Substitutions in a minibinder against a bacterial polymerase beta nucleotidyltransferase domain-containing protein

Target sequence, possibly a single domain of the protein: MNYPFPMDAIQNQTDPSTLDSRPFKELIQTIAQVLSGNDGVLFAYLYGSSASGEKGRDVDIGIFSEESGDPHRLSSDLKVALSTETGLSPDVFDIRILNGLNEQGDLFALLYLKNVLSSGRILVDRDPDLRSDFLERYGSRFRECEGLIQEVLA

Starting binder: MSSEEAQRLLDRAASIATALLFEAKNMPSSIAKRLISLVRQAKRIGPDEREEAIRKALEILRLLKSYLEASGADKSMLRRIDSLIREAES

A model of the two together, with the target as the first chain:
């Protein structure tokens, strides 16, 4: 028995409206500049409701980091740099490391990545071949787990 | 190509399609609907159906290529799609 493929509902939820405000565009540009300036960031997504520009909520950032680096140090350094350049508290920035979630992550990691891709926008793409491989492997894992995902989301 | 190679090609095409259906912000509804249908059809193709697997992979890949070219997508994914199309046509 095949359950309906769930992607129809996800594709209809893209909303660009508040992303056009000038102060929000300047914030996004500053974030992208800080992330692009750190060689440890191979690609990065801004995602979640923070992409809508509402103040008082976390700024959610998913980062695929260079493998030779220390991801905890990278996260700490980026929060400080983002705080300095945006004027926002470092606690506003929620940084998650994406490395390995597409291959070794559990069901909740796959659902997390679904949210990143569905609600997010790419801010940094220093290694497009690596990002393409990441996306293909995510798709493969999602298809392998599709039956269980359907049960969880029902 | 062998039936096993054809199935791997189809699985790769469907996997890329699945990920891009999640990531694409502005994919036209008609394209998304067709692509979802093709991915579902791919699941039903049996391991001995070499020619059907190749045809389905090409349908998916050509639709993805058309969308990515129209959307101004990054060249890396387009190169990956083109490579898979060449493999399917060989």

All structures here were modelled, and whether a substitution strengthened, weakened or maintained binding was decided by computation rather than measurement.

Variant 1. E23Q was predicted to be deleterious relative to the starting design, our first running best. E23, in binder helix 1, had formed a salt bridge with target R131, hydrogen-bonded to Y45 and rested against L135. Glutamine keeps the shape and can still hydrogen-bond, so the missing charge was the likely problem, although the variant could not be placed reliably on the target.

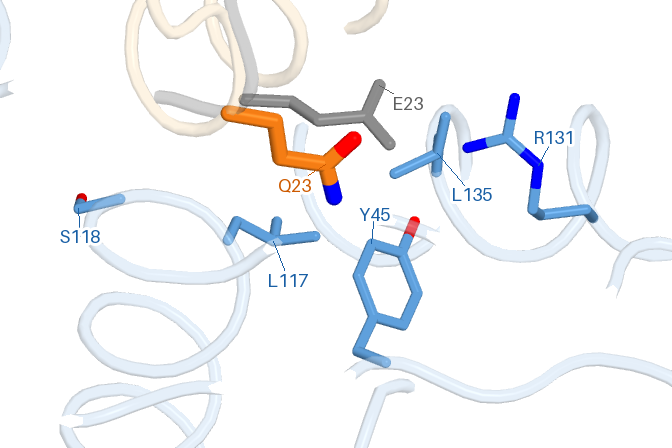
E23Q overlaid on the earlier pose near target Y45, R131 and L135, with the old side chain gray, the new one orange and target residues blue. Here and below, any dashes link polar atoms that lie close in one sampled model; only those that persist from model to model count as bonds in the text.

Variant 2. K75P ranked lower than the running best. K75, at the start of binder helix 4, had no persistent contact with the target, and the variant's pose was uncertain, so contacts did not explain the result. Proline restricts the backbone and may have disturbed the neighboring binder residues D74 and S76, which did touch the target.

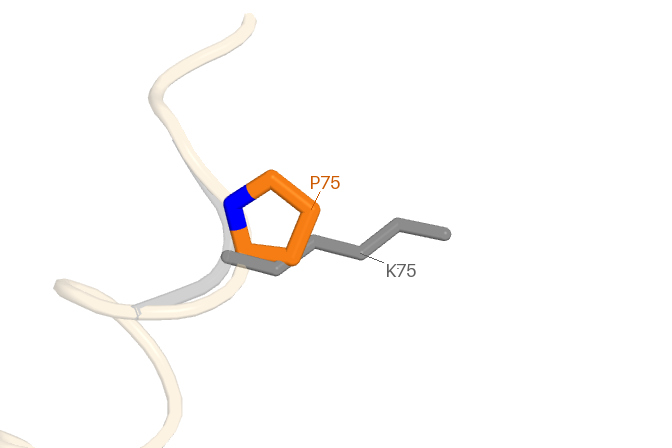
K75P overlaid on the earlier pose, with no target residue near enough to draw.

Variant 3. With D11E, predicted affinity fell. D11, in binder helix 1, had engaged target R143 through a salt bridge and a hydrogen bond involving the backbone. Glutamate retains the charge but carries it one methylene farther out, which suggested that geometry mattered here too. No dependable pose emerged to confirm that.

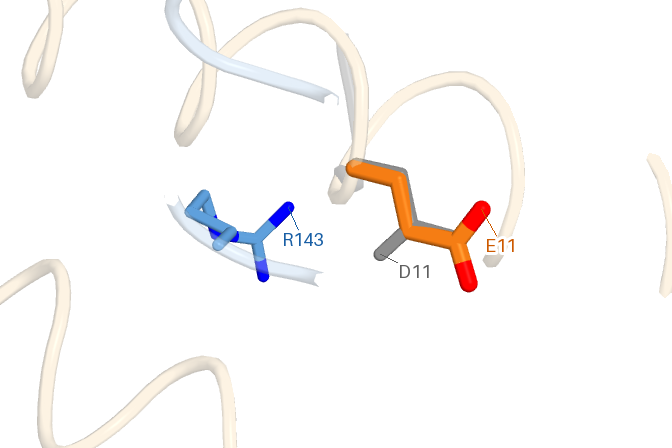
D11E overlaid on the earlier pose beside target R143.

Variant 4. E23A was computed to be unfavorable. Alanine suits a helix, but it can offer neither a charge to target R131 nor a hydrogen bond to Y45, and it has less surface for L135. The binding mode was left unresolved. Together with the glutamine result, this pointed to a need for the carboxylate.

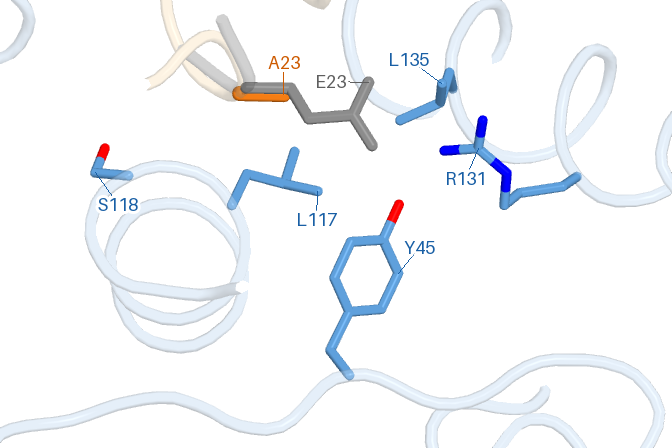
E23A overlaid on the earlier pose near target Y45, R131 and L135.

Variant 5. F22E ranked below the running best. The ring of F22, in binder helix 1, had nestled against target M7, K114, Y138 and F142, a largely hydrophobic and aromatic patch. The variant had no trustworthy pose, but glutamate would presumably give up that packing and bring a charge that is costly to shield from water.

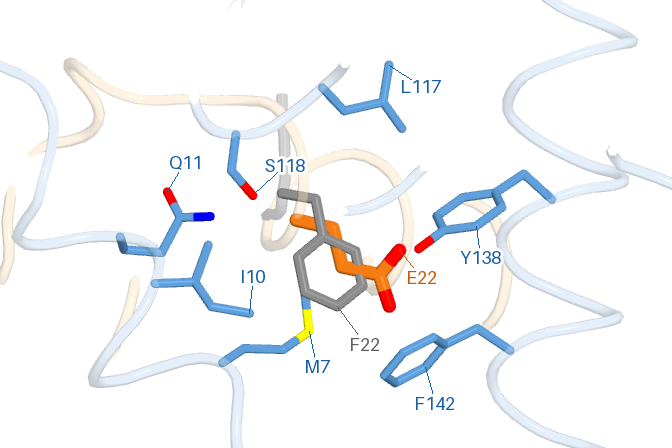
F22E overlaid on the earlier pose near target M7, L117, Y138 and F142.

Variant 6. Predicted affinity dropped with R79Y. From binder helix 4, R79 had reached target D129 to form a salt bridge. Tyrosine is neutral and stiffer, so it probably made a poor partner for that aspartate. Where this variant sat on the target remained unclear.

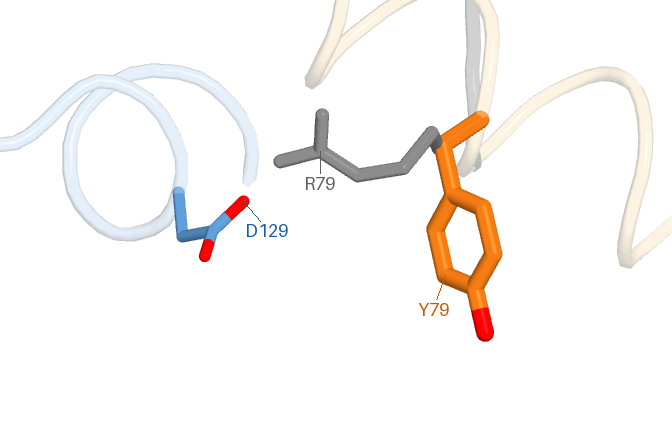
R79Y overlaid on the earlier pose beside target D129.

Variant 7. S76E was predicted to be deleterious. The small S76, in binder helix 4, had fitted closely against target P128 and D129, hydrogen-bonding to their backbone and to the D129 and S132 side chains. The new complex was not modelled with confidence. Glutamate was plausibly too large for the space, and its charge would face that of D129.

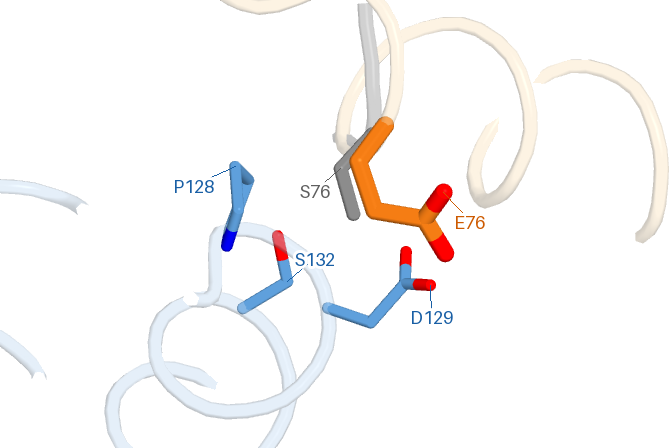
S76E overlaid on the earlier pose near target P128, D129 and S132.

Variant 8. T18E ranked lower. T18, in binder helix 1, had lain against target M7, G139, F142 and R143. One might expect an acid to suit R143, but a glycine lets a partner approach closely, and the methionine and phenylalanine are nonpolar. A long, charged side chain likely fitted poorly there, though no reliable pose was available to check.

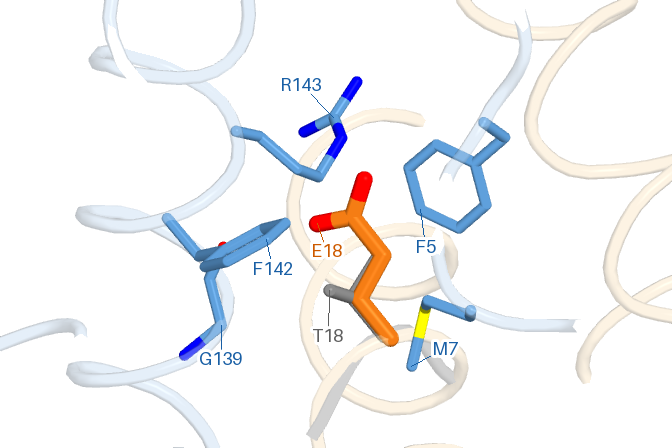
T18E overlaid on the earlier pose near target M7, G139, F142 and R143.

Variant 9. D11Y was computed to be unfavorable. An aromatic ring can stack on an arginine, but it cannot replace the salt bridge between binder D11 and target R143, and the variant's placement was doubtful. Since glutamate had also ranked lower, the position appeared to prefer a side chain that was both short and acidic.

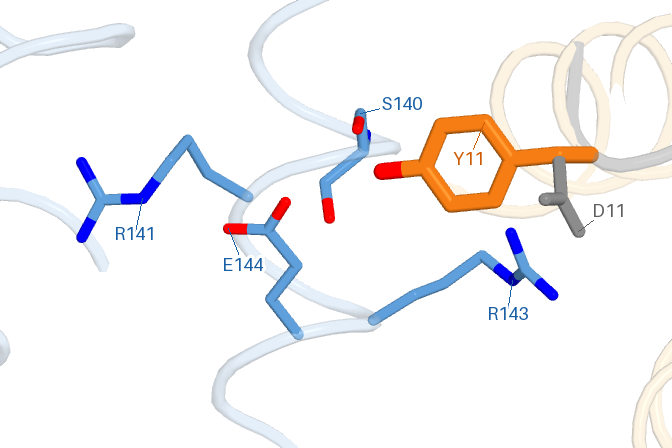
D11Y overlaid on the earlier pose near target S140, R141, R143 and E144.

Variant 10. With R40E, predicted affinity rose sharply. R40, in binder helix 2, had only grazed target F5, and the new glutamate lay near target E146, a pairing that would normally repel. Elsewhere, binder R80 gained a salt bridge with target D133, while binder T18 lost contact with target F142.

The local contacts did not explain the gain. Reversing the charge may have acted indirectly, on the binder's own helices or on how it settled against the target. The R40E design became the running best.

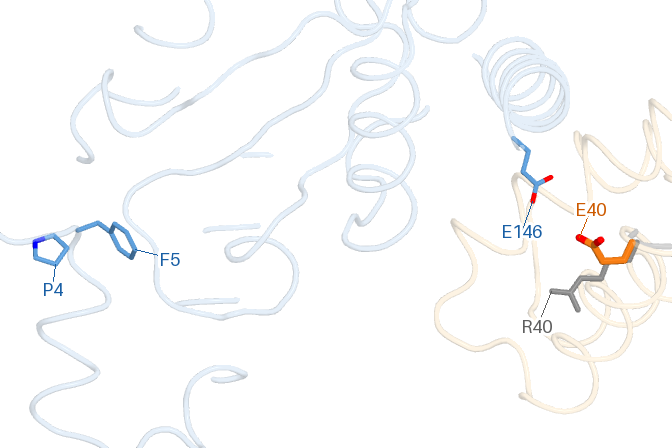
R40E with target P4, F5 and E146.

Variant 11. R80Q ranked far lower than the new running best. R80, in binder helix 4, had lain along target S132 and D133 and formed salt bridges with D133 and E136. Glutamine is polar but shorter and uncharged, so it probably could not satisfy this acidic patch. The modelling did not settle on a credible pose.

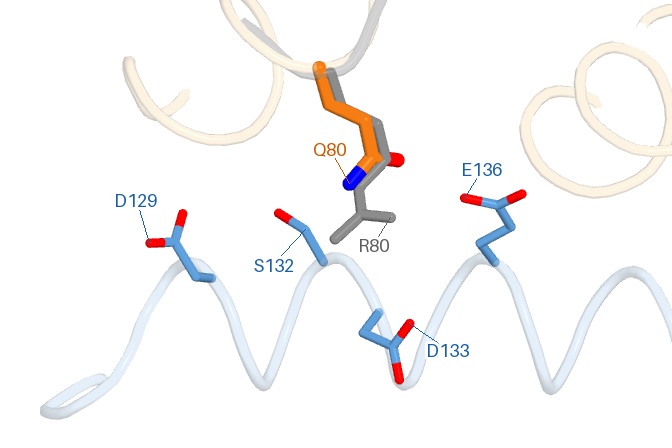
R80Q overlaid on the earlier pose near target D129, S132, D133 and E136.

Variant 12. I16K was predicted to be strongly deleterious. I16, in binder helix 1, had pressed against target E136, so a lysine might seem a natural partner. But binder R12 and R80 had already been paired with that glutamate. Lysine may have crowded those positive charges while sacrificing isoleucine's nonpolar packing, an idea the uncertain pose left untested.

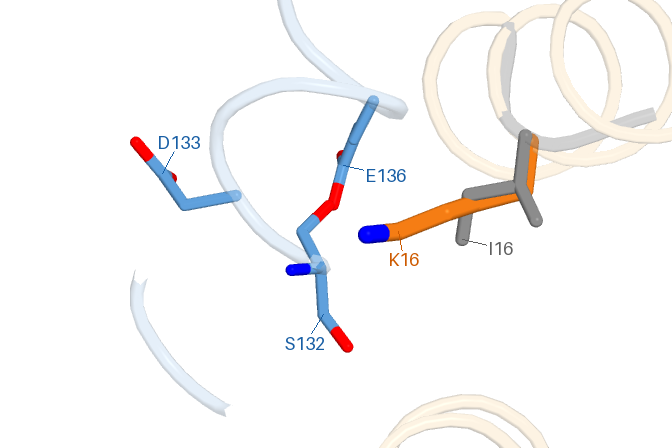
I16K overlaid on the earlier pose near target S132, D133 and E136.

Variant 13. L20I was predicted to be neutral. L20, in binder helix 1, had just brushed target L135, and isoleucine made no lasting target contact. Exchanging similar hydrophobic residues at the fringe of the interface apparently cost little. The running best kept its leucine.

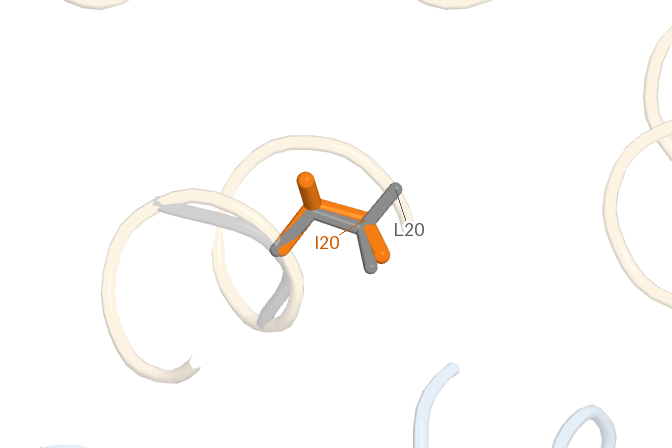
L20I with the old binder overlaid on the new pose and no target residue near enough to draw.

Variant 14. For R80Y, predicted affinity fell steeply. Tyrosine offers bulk and a hydroxyl, but no charge to continue binder R80's salt bridges with target D133 and E136, and the variant's position was ill defined. With both a flexible amide and an aromatic ring faring much worse, positive charge and long reach were the likely requirements.

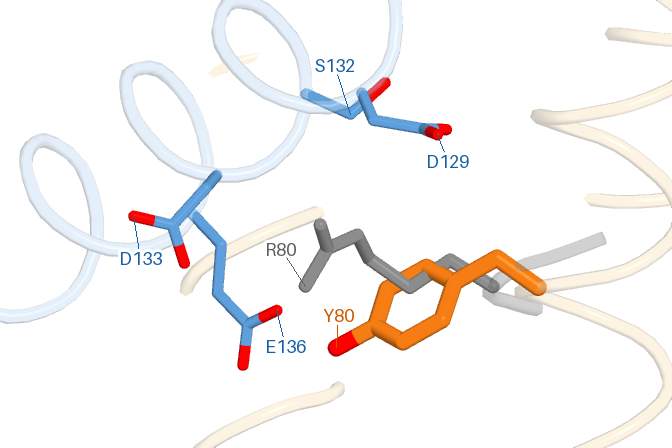
R80Y overlaid on the earlier pose near target D129, S132, D133 and E136.

Variant 15. D74E was computed to be highly unfavorable. D74, in the binder loop leading into helix 4, had formed a salt bridge with target R131 while lying near the like-charged D125, and glutamate did the same. Elsewhere, binder E23 gained packing against target Y45, and binder R80 lost its salt bridge to target D133. The longer side chain may have shifted helix 4, but the local contacts did not account for so large a drop.

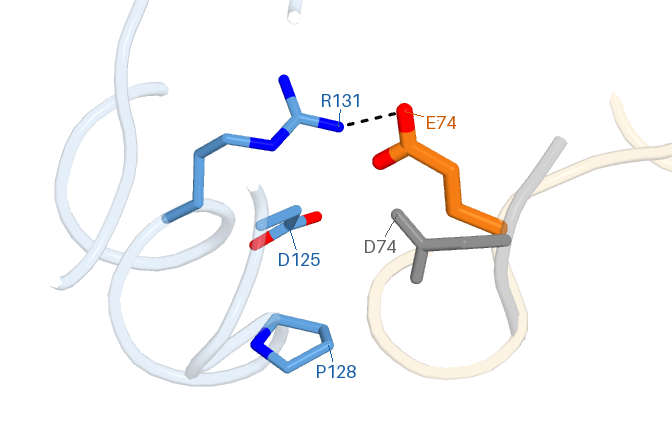
D74E with target D125, P128 and R131.

Variant 16. D74S ranked far below the running best. Serine escaped the repulsion from target D125, but lost the salt bridge to R131 and held no consistent target contact. That loss could not be the whole story at this position, because glutamate had kept the bridge and also ranked far lower. Aspartate's particular combination of length and charge may have suited this loop.

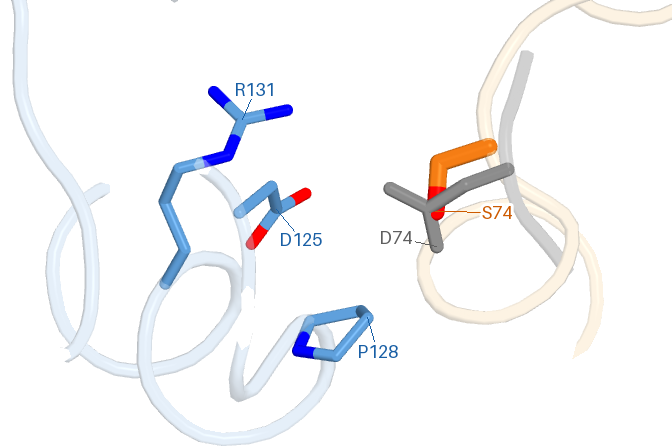
D74S with target D125, P128 and R131.

Variant 17. Predicted affinity fell markedly with E23R. In the running best, binder E23 had paired with target R131, hydrogen-bonded to Y45 and leaned on L117 and L135. Arginine would set a larger, positive side chain against R131, and no convincing pose was found. Like glutamine and alanine, it lacked the negative charge this site seemed to need.

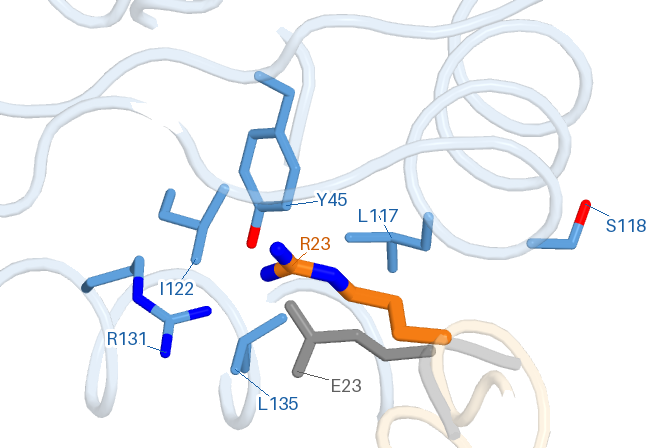
E23R overlaid on the earlier pose near target Y45, L117, R131 and L135.

Variant 18. N26D was predicted to be beneficial. In the binder loop after helix 1, neither asparagine nor aspartate kept a regular contact with the target, although binder T18 regained its packing against target F142. Direct contacts therefore gave no explanation, and the added charge may have acted on the loop's shape or through longer-range electrostatics. N26D joined R40E in the running best.

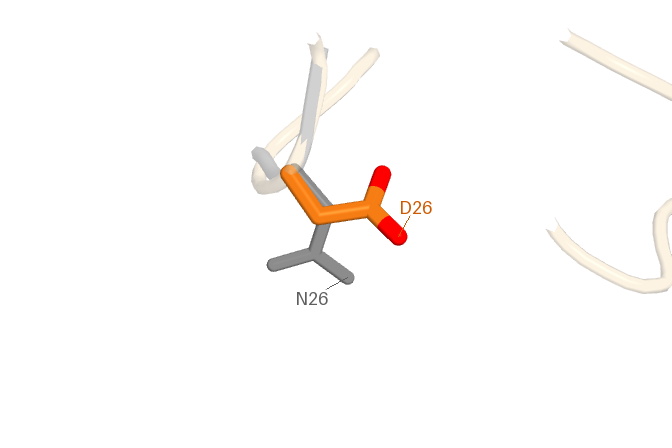
N26D, with no target residue near enough to draw.

The best design overall was R40E+N26D, which ranked far higher than the start and had a confidently predicted interface.

Final binder: MSSEEAQRLLDRAASIATALLFEAKDMPSSIAKRLISLVEQAKRIGPDEREEAIRKALEILRLLKSYLEASGADKSMLRRIDSLIREAES

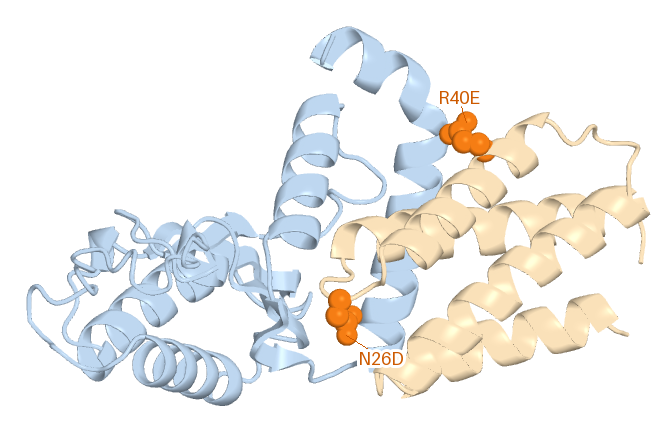
The whole final complex, with the target pale blue, the binder pale orange and the side chains that differ from the start as orange spheres.

So what did this target want from a binder? Along binder helix 1, the predictions favored a short acid at position 11 for target R143, nonpolar isoleucine at 16 against E136, compact threonine at 18 against G139 and F142, and an aromatic ring at 22 against K114, L117, Y138 and F142. At 23, they favored glutamate for target R131 and Y45.

Around binder helix 4, they favored a small hydrogen-bonding residue at 76 beside target P128, D129 and S132, and arginines at 79 and 80 for the acidic D129, D133 and E136. Aspartate was preferred at 74, although its salt bridge to target R131 was absent from the final model.

That model also paired binder R12 with target E136 and binder K43 with target E146. Binder S15 hydrogen-bonded to target S140 and R143, and binder K25 to the backbone of target L117 and G120. None of these binder positions was varied, so their preferences remained unknown.

The predictions argued against removing the charge at binder positions 11, 23, 79 or 80, lengthening the aspartates at 11 or 74, placing proline at 75, and introducing the charged residues tried at 16, 18, 22 and 76. They favored acids at 26 and 40, where the original side chains had barely met the target, if at all, and where direct contacts did not explain the computed gains.